Interviewer: What surface of the target does this binder cover? The target is a BCR family protein from Desulfosporosinus, possibly one domain of it: MTNSTPYSESKDDIVRRLKKIEGQVKGIQRMVESDKYCVDVLIQVAAVRAALNRVGTIVFEHHSRGCMRNAVENNNQEAAIEELIGVLAKFIK

The starting design is a 63-residue minibinder: MKLTLEHYYEAAKVAVEAGYSKAEAIAYLYELNIEYDDDDDEDLEEVFDDINDAAYAVYDEER

Structure prediction before any mutation:
Amino acid sequence: MTNSTPYSESKDDIVRRLKKIEGQVKGIQRMVESDKYCVDVLIQVAAVRAALNRVGTIVFEHHSRGCMRNAVENNNQEAAIEELIGVLAKFIK
Amino acid sequence: MKLTLEHYYEAAKVAVEAGYSKAEAIAYLYELNIEYDDDDDEDLEEVFDDINDAAYAVYDEER
Repeated sequence: MTNSTPYSESKDDIVRRLKKIEGQVKGIQRMVESDKYCVDVLIQVAAVRAALNRVGTIVFEHHSRGCMRNAVENNNQEAAIEELIGVLAKFIK
Repeated sequence: MKLTLEHYYEAAKVAVEAGYSKAEAIAYLYELNIEYDDDDDEDLEEVFDDINDAAYAVYDEER
């Protein structure tokens, strides 16, 4: 089975988000190097954590769609559901 | 569309009226940039500065 269906919009979105998060983290680095107040640094860290959580949610959605498509082809939907629940539980810890 | 400092400033005003903390507002402004600003050549250092300038201007006006 080939994975020829384009998923470019979701992949491109994930890469674009990660690029912007990299810029955000470099901004935090500059703040620390210039001795900005720790509370201001923590505010930025909280914002980065929110952005990364969003990326993780998008990745999980993409993985889930692929996992279910494969499970239907192999008639093992219950095993796939258990795997997805396990993955999600580890992510939201 | 390229988001400008004015766009971030107006969004920060909405966040403060909605009761968001400064951290929540900054996260919101970054989400706007991520979802609506599709400029391939944007300067991410400038985005960082603009978002923070806007958020701090709105949230620190009372000081």

Designer: It covers a helical face with a basic patch around target Arg16, Arg17 and Lys20, and a largely uncharged stretch around target Gln24, Gly27, Met31, Ile43 and Gln44. All structures and outcomes here are computed predictions, not measurements. Each trial edits the parent, the best binder so far.

Interviewer: Suppose someone swaps in Tyr30→Asn and Phe48→Thr. Is that an upgrade?

Designer: No, a predicted downgrade. In the parent, Tyr30 rests against target Gln24, and binder Phe48 covers target Gly27, Met31 and Gln44. The variant has no reliable placement, perhaps because smaller polar groups cannot fill the space of two rings.

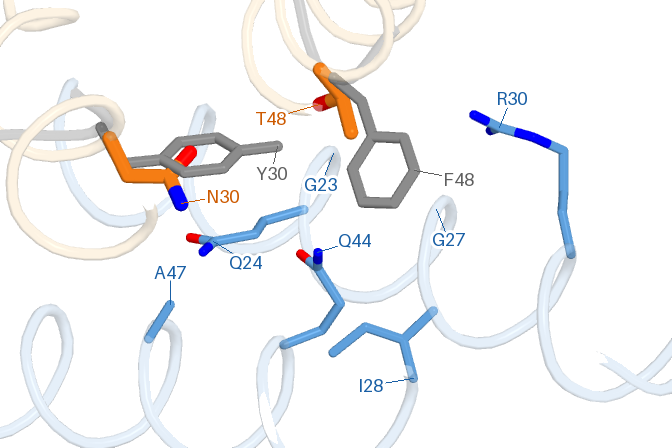
Phe48→Thr and Tyr30→Asn overlaid on the parent's pose near target Gln24, Gly27 and Gln44, with old side chains gray, new ones orange and target residues blue. Only one of the repeated predictions is pictured each time, with dashes for its possible hydrogen bonds; only those that persist from model to model count as bonds in the text.

Interviewer: Will Glu31→Asp with Leu44→Gln let the binder engage more strongly?

Designer: No, about as strongly in the model, so the parent stays. Asp31 keeps the salt bridge to target Arg54 but not Arg17. Binder Gln44 still touches target Lys20 and Gly23 but leaves Lys19, and binder Glu42 loses its bridge to target Lys20.

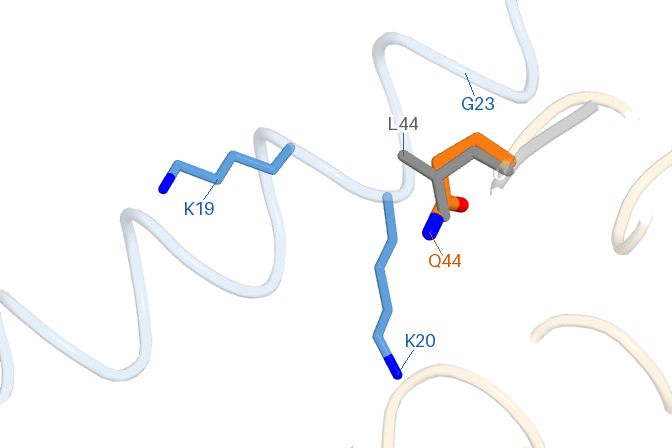
Leu44→Gln beside target Lys19, Lys20 and Gly23.

Interviewer: Do Asp37→Trp and Phe48→His make it stick better?

Designer: No, predicted binding worsens. The parent's Asp37, in a loop, makes a backbone hydrogen bond with target Lys20. No dependable pose emerges for the variant; either the bulkier loop or the more polar ring at 48 could be responsible.

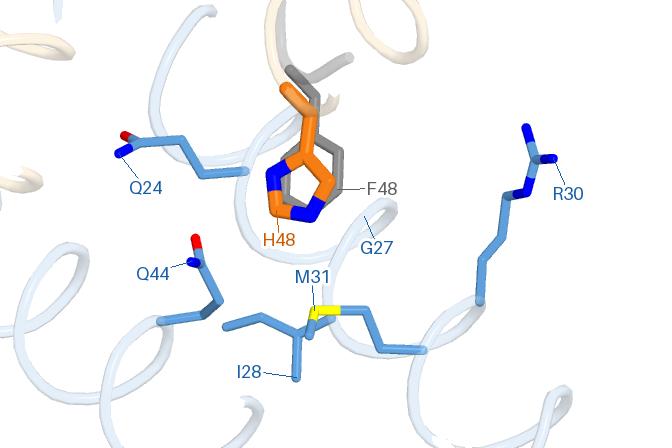
Phe48→His beside target Gly27, Met31 and Gln44.

Interviewer: A colleague thinks Ile34→Leu with Leu44→Glu binds more poorly. Is that true?

Designer: No, it is predicted to bind more strongly, and becomes the parent. Leu34 adds target Arg16 to its packing against Arg17 and Lys20. Binder Glu44 gives up target Lys19 and Gly23 but forms a salt bridge with Lys20, plausibly suiting this basic patch better. Elsewhere, binder Lys22 gains target Ile43, while losses include binder Glu35's bridge to target Arg17. Neither edit can be credited alone.

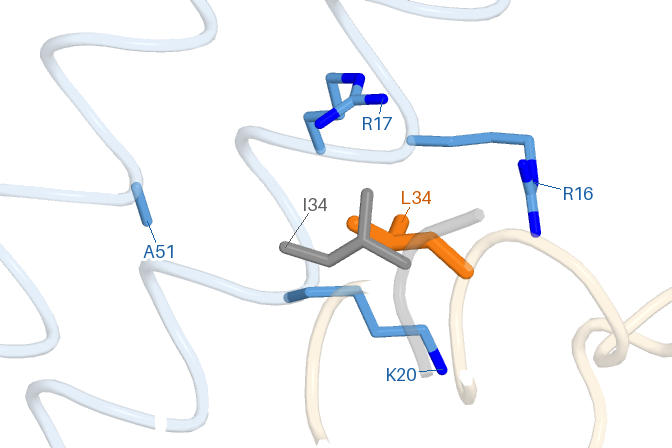
Ile34→Leu beside target Arg16, Arg17 and Lys20.

Interviewer: Would Tyr30→Lys, Glu42→Asp and Glu45→Asp be an upgrade?

Designer: No, a large predicted downgrade, with no trustworthy pose. The ring against target Gln24 disappears, and the binder acids pairing with target Lys20 and Arg30 both shorten, possibly beyond reach of their partners.

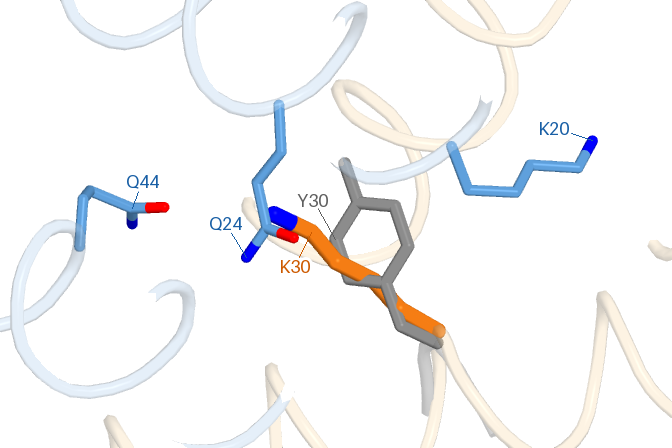
Tyr30→Lys overlaid on the parent's pose near target Lys20, Gln24 and Gln44.

Interviewer: Will Ile26→Phe and Tyr56→His strengthen engagement?

Designer: No, modelled binding is far weaker, and placement becomes uncertain. The parent's Ile26 sits against target Ala47, while binder Tyr56 touches and hydrogen-bonds to target Asp40. Phenylalanine may crowd the first site, or histidine may underfill the second.

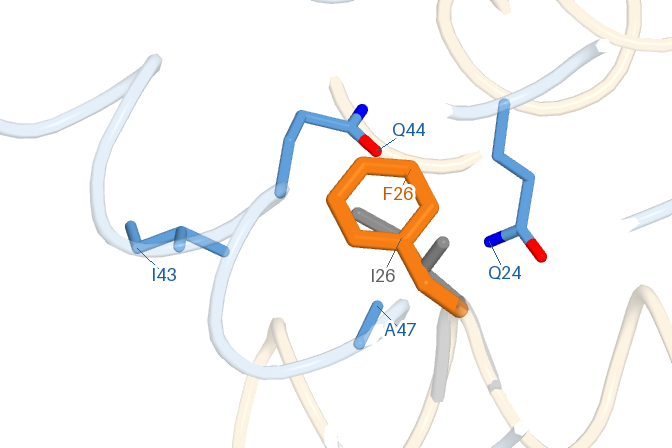
Ile26→Phe beside target Ile43, Gln44 and Ala47.

Interviewer: Does Glu31→Asp alone make it stick better?

Designer: No, it makes predicted binding worse. The acid's salt bridge switches from target Arg17 to Arg54, suggesting that glutamate's extra carbon helps it reach Arg17. The same edit is roughly neutral alongside Leu44→Gln in the starting design, so its cost may depend on context.

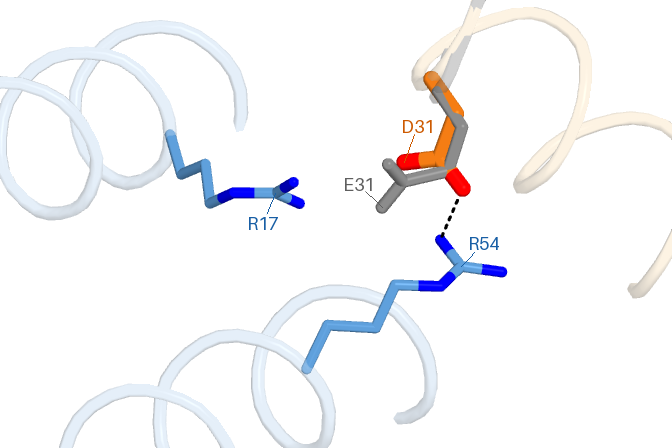
Glu31→Asp beside target Arg17 and Arg54.

Interviewer: My colleague expects poorer binding from Ile26→Thr, Tyr30→Phe and Asp37→Ser. Is that so?

Designer: Yes, the prediction agrees. In the parent, these positions meet target Ala47, Gln24 and Arg16 respectively, the last through a backbone hydrogen bond. The variant cannot be placed reliably. Lost nonpolar bulk at 26 is one possible cause among three edits.

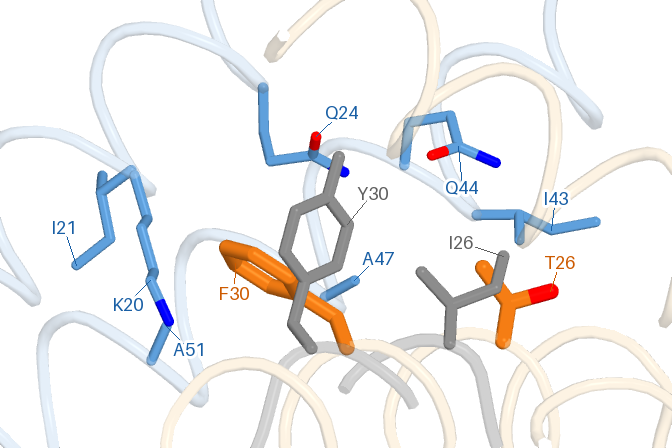
Tyr30→Phe and Ile26→Thr beside target Gln24, Ile43 and Ala47.

Interviewer: Suppose the only edit is Ile26→Leu. An upgrade?

Designer: No, a computed downgrade, without a settled pose. Leucine matches isoleucine in size but branches farther from the backbone, so the fit beside target Ala47 seems to depend on shape as well as hydrophobicity.

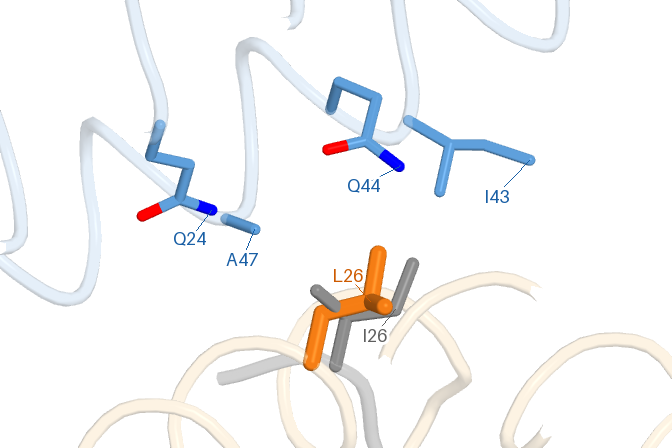
Ile26→Leu beside target Ile43, Gln44 and Ala47.

Interviewer: Will Tyr30→His with Glu45→Arg engage the target more strongly?

Designer: No, less strongly by prediction. His30 stays against target Gln24 and adds hydrogen bonds to it and target Gln44. But binder Arg45 replaces a salt bridge with a positive charge beside target Arg30. Other contacts shift too, and binder Glu31 loses target Arg17. Repulsion and those shifts may outweigh the new bonds.

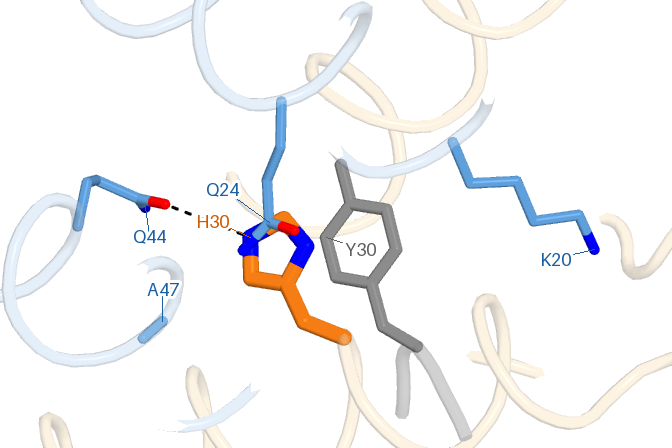
Tyr30→His beside target Gln24 and Gln44.

Interviewer: Do Leu34→Ala and Phe48→Met improve the grip?

Designer: No, expected binding is worse, and the pose is unresolved. Alanine removes most of the side chain lying along target Arg16, Arg17 and Lys20. Flexible methionine may also cover target Gly27 less well than a flat ring.

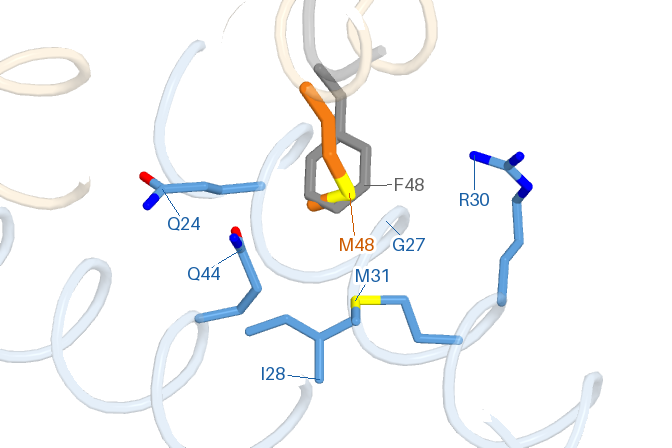
Phe48→Met beside target Gln24, Gly27 and Met31.

Interviewer: Is my colleague right that Phe48→Ile binds more poorly?

Designer: Yes, far more poorly in the model, with no convincing placement. This trial isolates Phe48, which spans target Gln24, Gly27, Met31 and Gln44. Glycine's missing side chain leaves room on the target helix, which a broad ring probably fills better than branched isoleucine.

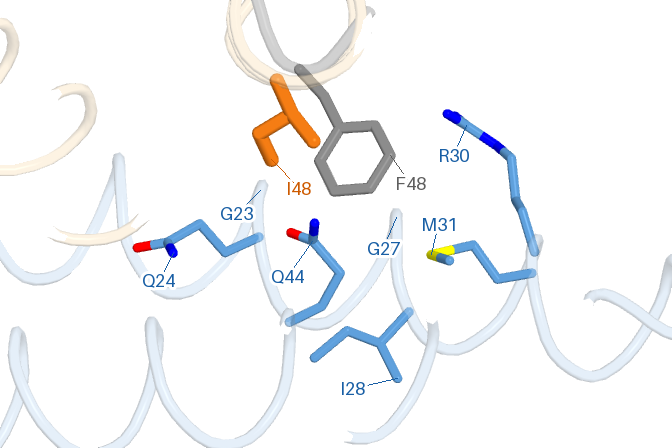
Phe48→Ile beside target Gln24, Gly27, Met31 and Gln44.

Interviewer: Would Phe48→Val with Asp49→Asn be an upgrade?

Designer: No, a large predicted downgrade, again without a reliable pose. The parent's Asp49 only grazes target Arg30. Given the isoleucine result, the missing ring is the likelier cause, though losing the charge may contribute.

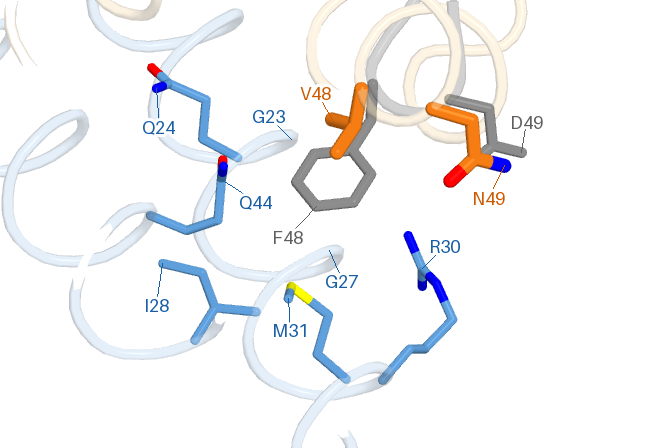
Phe48→Val and Asp49→Asn beside target Gly27, Arg30 and Met31.

Interviewer: Will Ala27→Ser and Tyr56→Phe let it engage more strongly?

Designer: Yes, more strongly as modelled, and both carry forward. Binder position 27 just brushes target Ala47 and Ala50 either way. Binder Phe56 loses the hydrogen bond to target Asp40 but stays against it and adds target Ile43, a fitting partner for a nonpolar ring. Binder Asp49 also gains a salt bridge to target Arg30. The gain belongs to the pair.

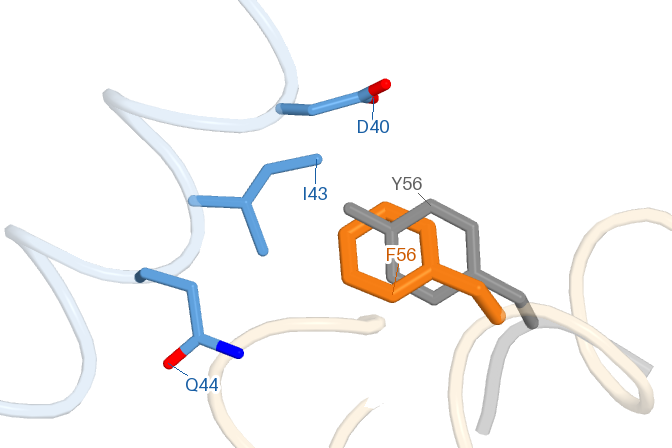
Tyr56→Phe beside target Asp40, Ile43 and Gln44.

Interviewer: Do Ser27→Lys and Tyr30→Ser make it stick better?

Designer: No, predicted binding is much worse, and the binder's position is uncertain. Serine removes the ring lying against target Lys20 and Gln24. Lysine puts a long, charged chain by target Ala47 and Ala50, where space may be short.

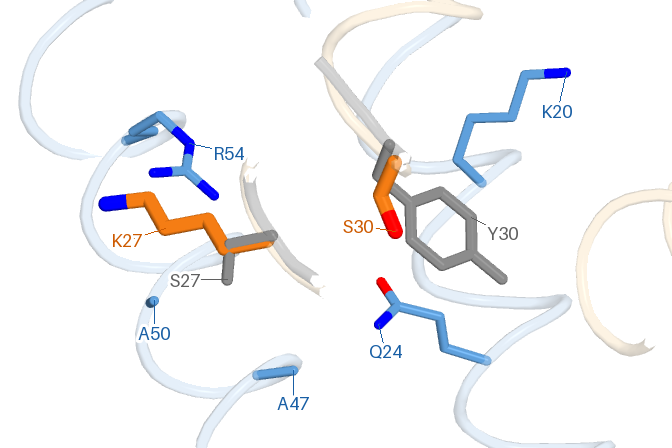
Tyr30→Ser and Ser27→Lys overlaid on the parent's pose near target Lys20, Gln24, Ala47 and Ala50.

Interviewer: My colleague suspects Glu31→Phe weakens binding. Does it?

Designer: Yes, greatly, according to the prediction, and no credible pose remains. Phenylalanine cannot keep the salt bridge to target Arg17. Together with the aspartate results, this suggests a long acid suits the position best.

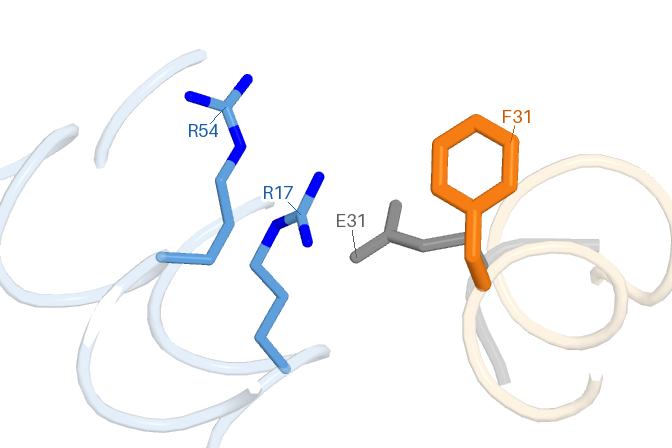
Glu31→Phe beside target Arg17 and Arg54.

Interviewer: Suppose Leu34→Phe and Glu45→Arg go in. Is that an upgrade?

Designer: No, a modelled downgrade. Phe34 keeps leucine's contacts and adds target Asp13, while several contacts elsewhere rearrange. The parent's Glu45 hardly meets target Arg30, whereas arginine lies against it, positive against positive. Both trials with Glu45→Arg fare worse, which suggests repulsion, although neither isolates it.

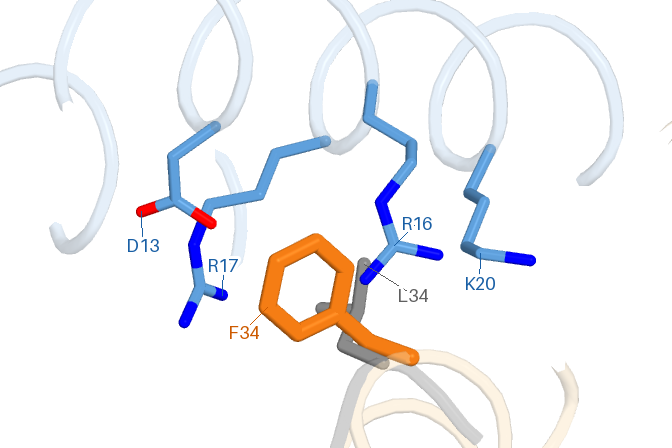
Leu34→Phe beside target Asp13, Arg16, Arg17 and Lys20.

Interviewer: Will Asn52→Thr let the binder engage more strongly?

Designer: Yes, predicted binding strengthens, and this becomes the parent. Both residues hydrogen-bond to target Gln44 from the binder's third helix, so the contacts do not explain the gain.

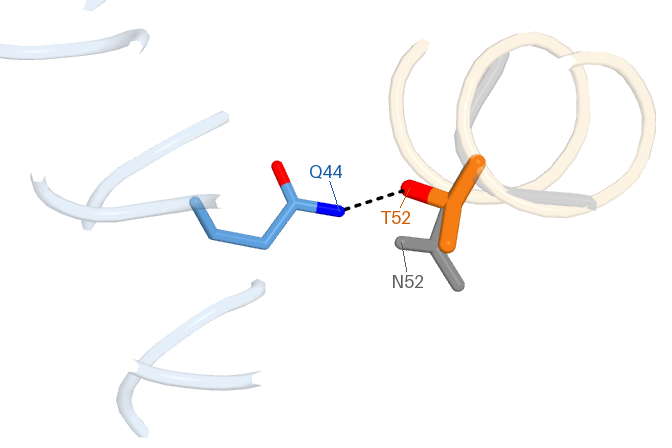
Asn52→Thr beside target Gln44.

Interviewer: Do Ala18→Lys, Glu35→Lys and Ala55→Val make it stick better?

Designer: Yes, they improve computed binding and are kept. They lie in the binder's first, second and third helices, and none touches the target consistently before or after. Elsewhere, binder Glu45 gains contact with target Lys26, and binder Phe48 with target Ile28. The effect may be indirect, and cannot be assigned to one edit.

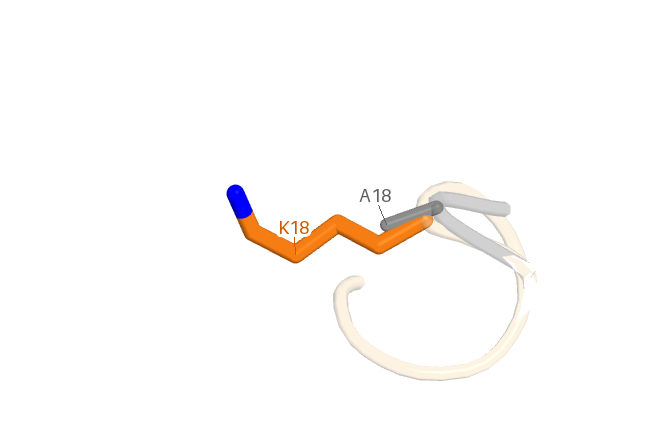
Ala18→Lys, with no target residue near enough to be drawn.

Interviewer: Which design is best overall?

Designer: The one from that trial: MKLTLEHYYEAAKVAVEKGYSKAEAISYLYELNLKYDDDDDEDEEEVFDDITDAVFAVYDEER

It carries Ala18→Lys, Ala27→Ser, Ile34→Leu, Glu35→Lys, Leu44→Glu, Asn52→Thr, Ala55→Val and Tyr56→Phe. Its predicted binding is far better than the starting design's, and its interface is modelled with confidence.

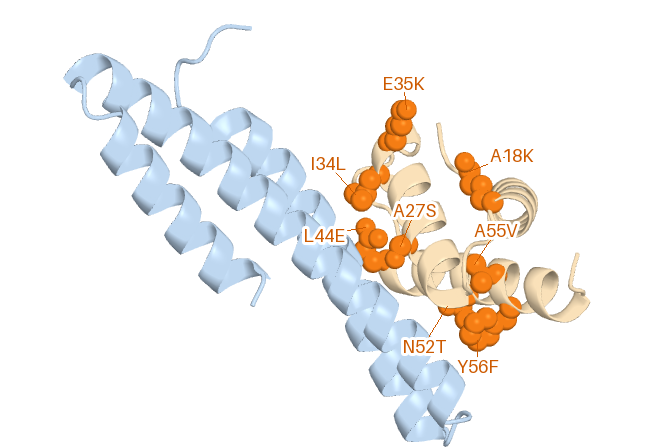
The whole final complex, with the target pale blue, the binder pale orange and side chains that differ from the start as orange spheres.

Interviewer: What does this target want from a binder?

Designer: The predictions favor closely fitted nonpolar side chains flanked by acids. The clearest cases are binder Phe48, a flat ring over target Gly27 and its neighbors, and binder Ile26 against target Ala47. Binder Tyr30 belongs with them more tentatively, since every replacement fares worse but none comes alone.

For charge, they favor binder Glu31 facing target Arg17, binder Glu42 and Glu44 around target Lys20, and binder Glu45 and Asp49 by target Arg30. The best design also lays Leu34 along the target's basic side chains, hydrogen-bonds Thr52 to target Gln44, and sets Phe56 against target Asp40 and Ile43.

On the binder, the predictions argue against replacing the ring at 48, reshaping 26, or shortening or removing the acid at 31, and probably against arginine at 45. Even conservative edits can weaken predicted binding on this surface, and extra contacts alone do not ensure a gain.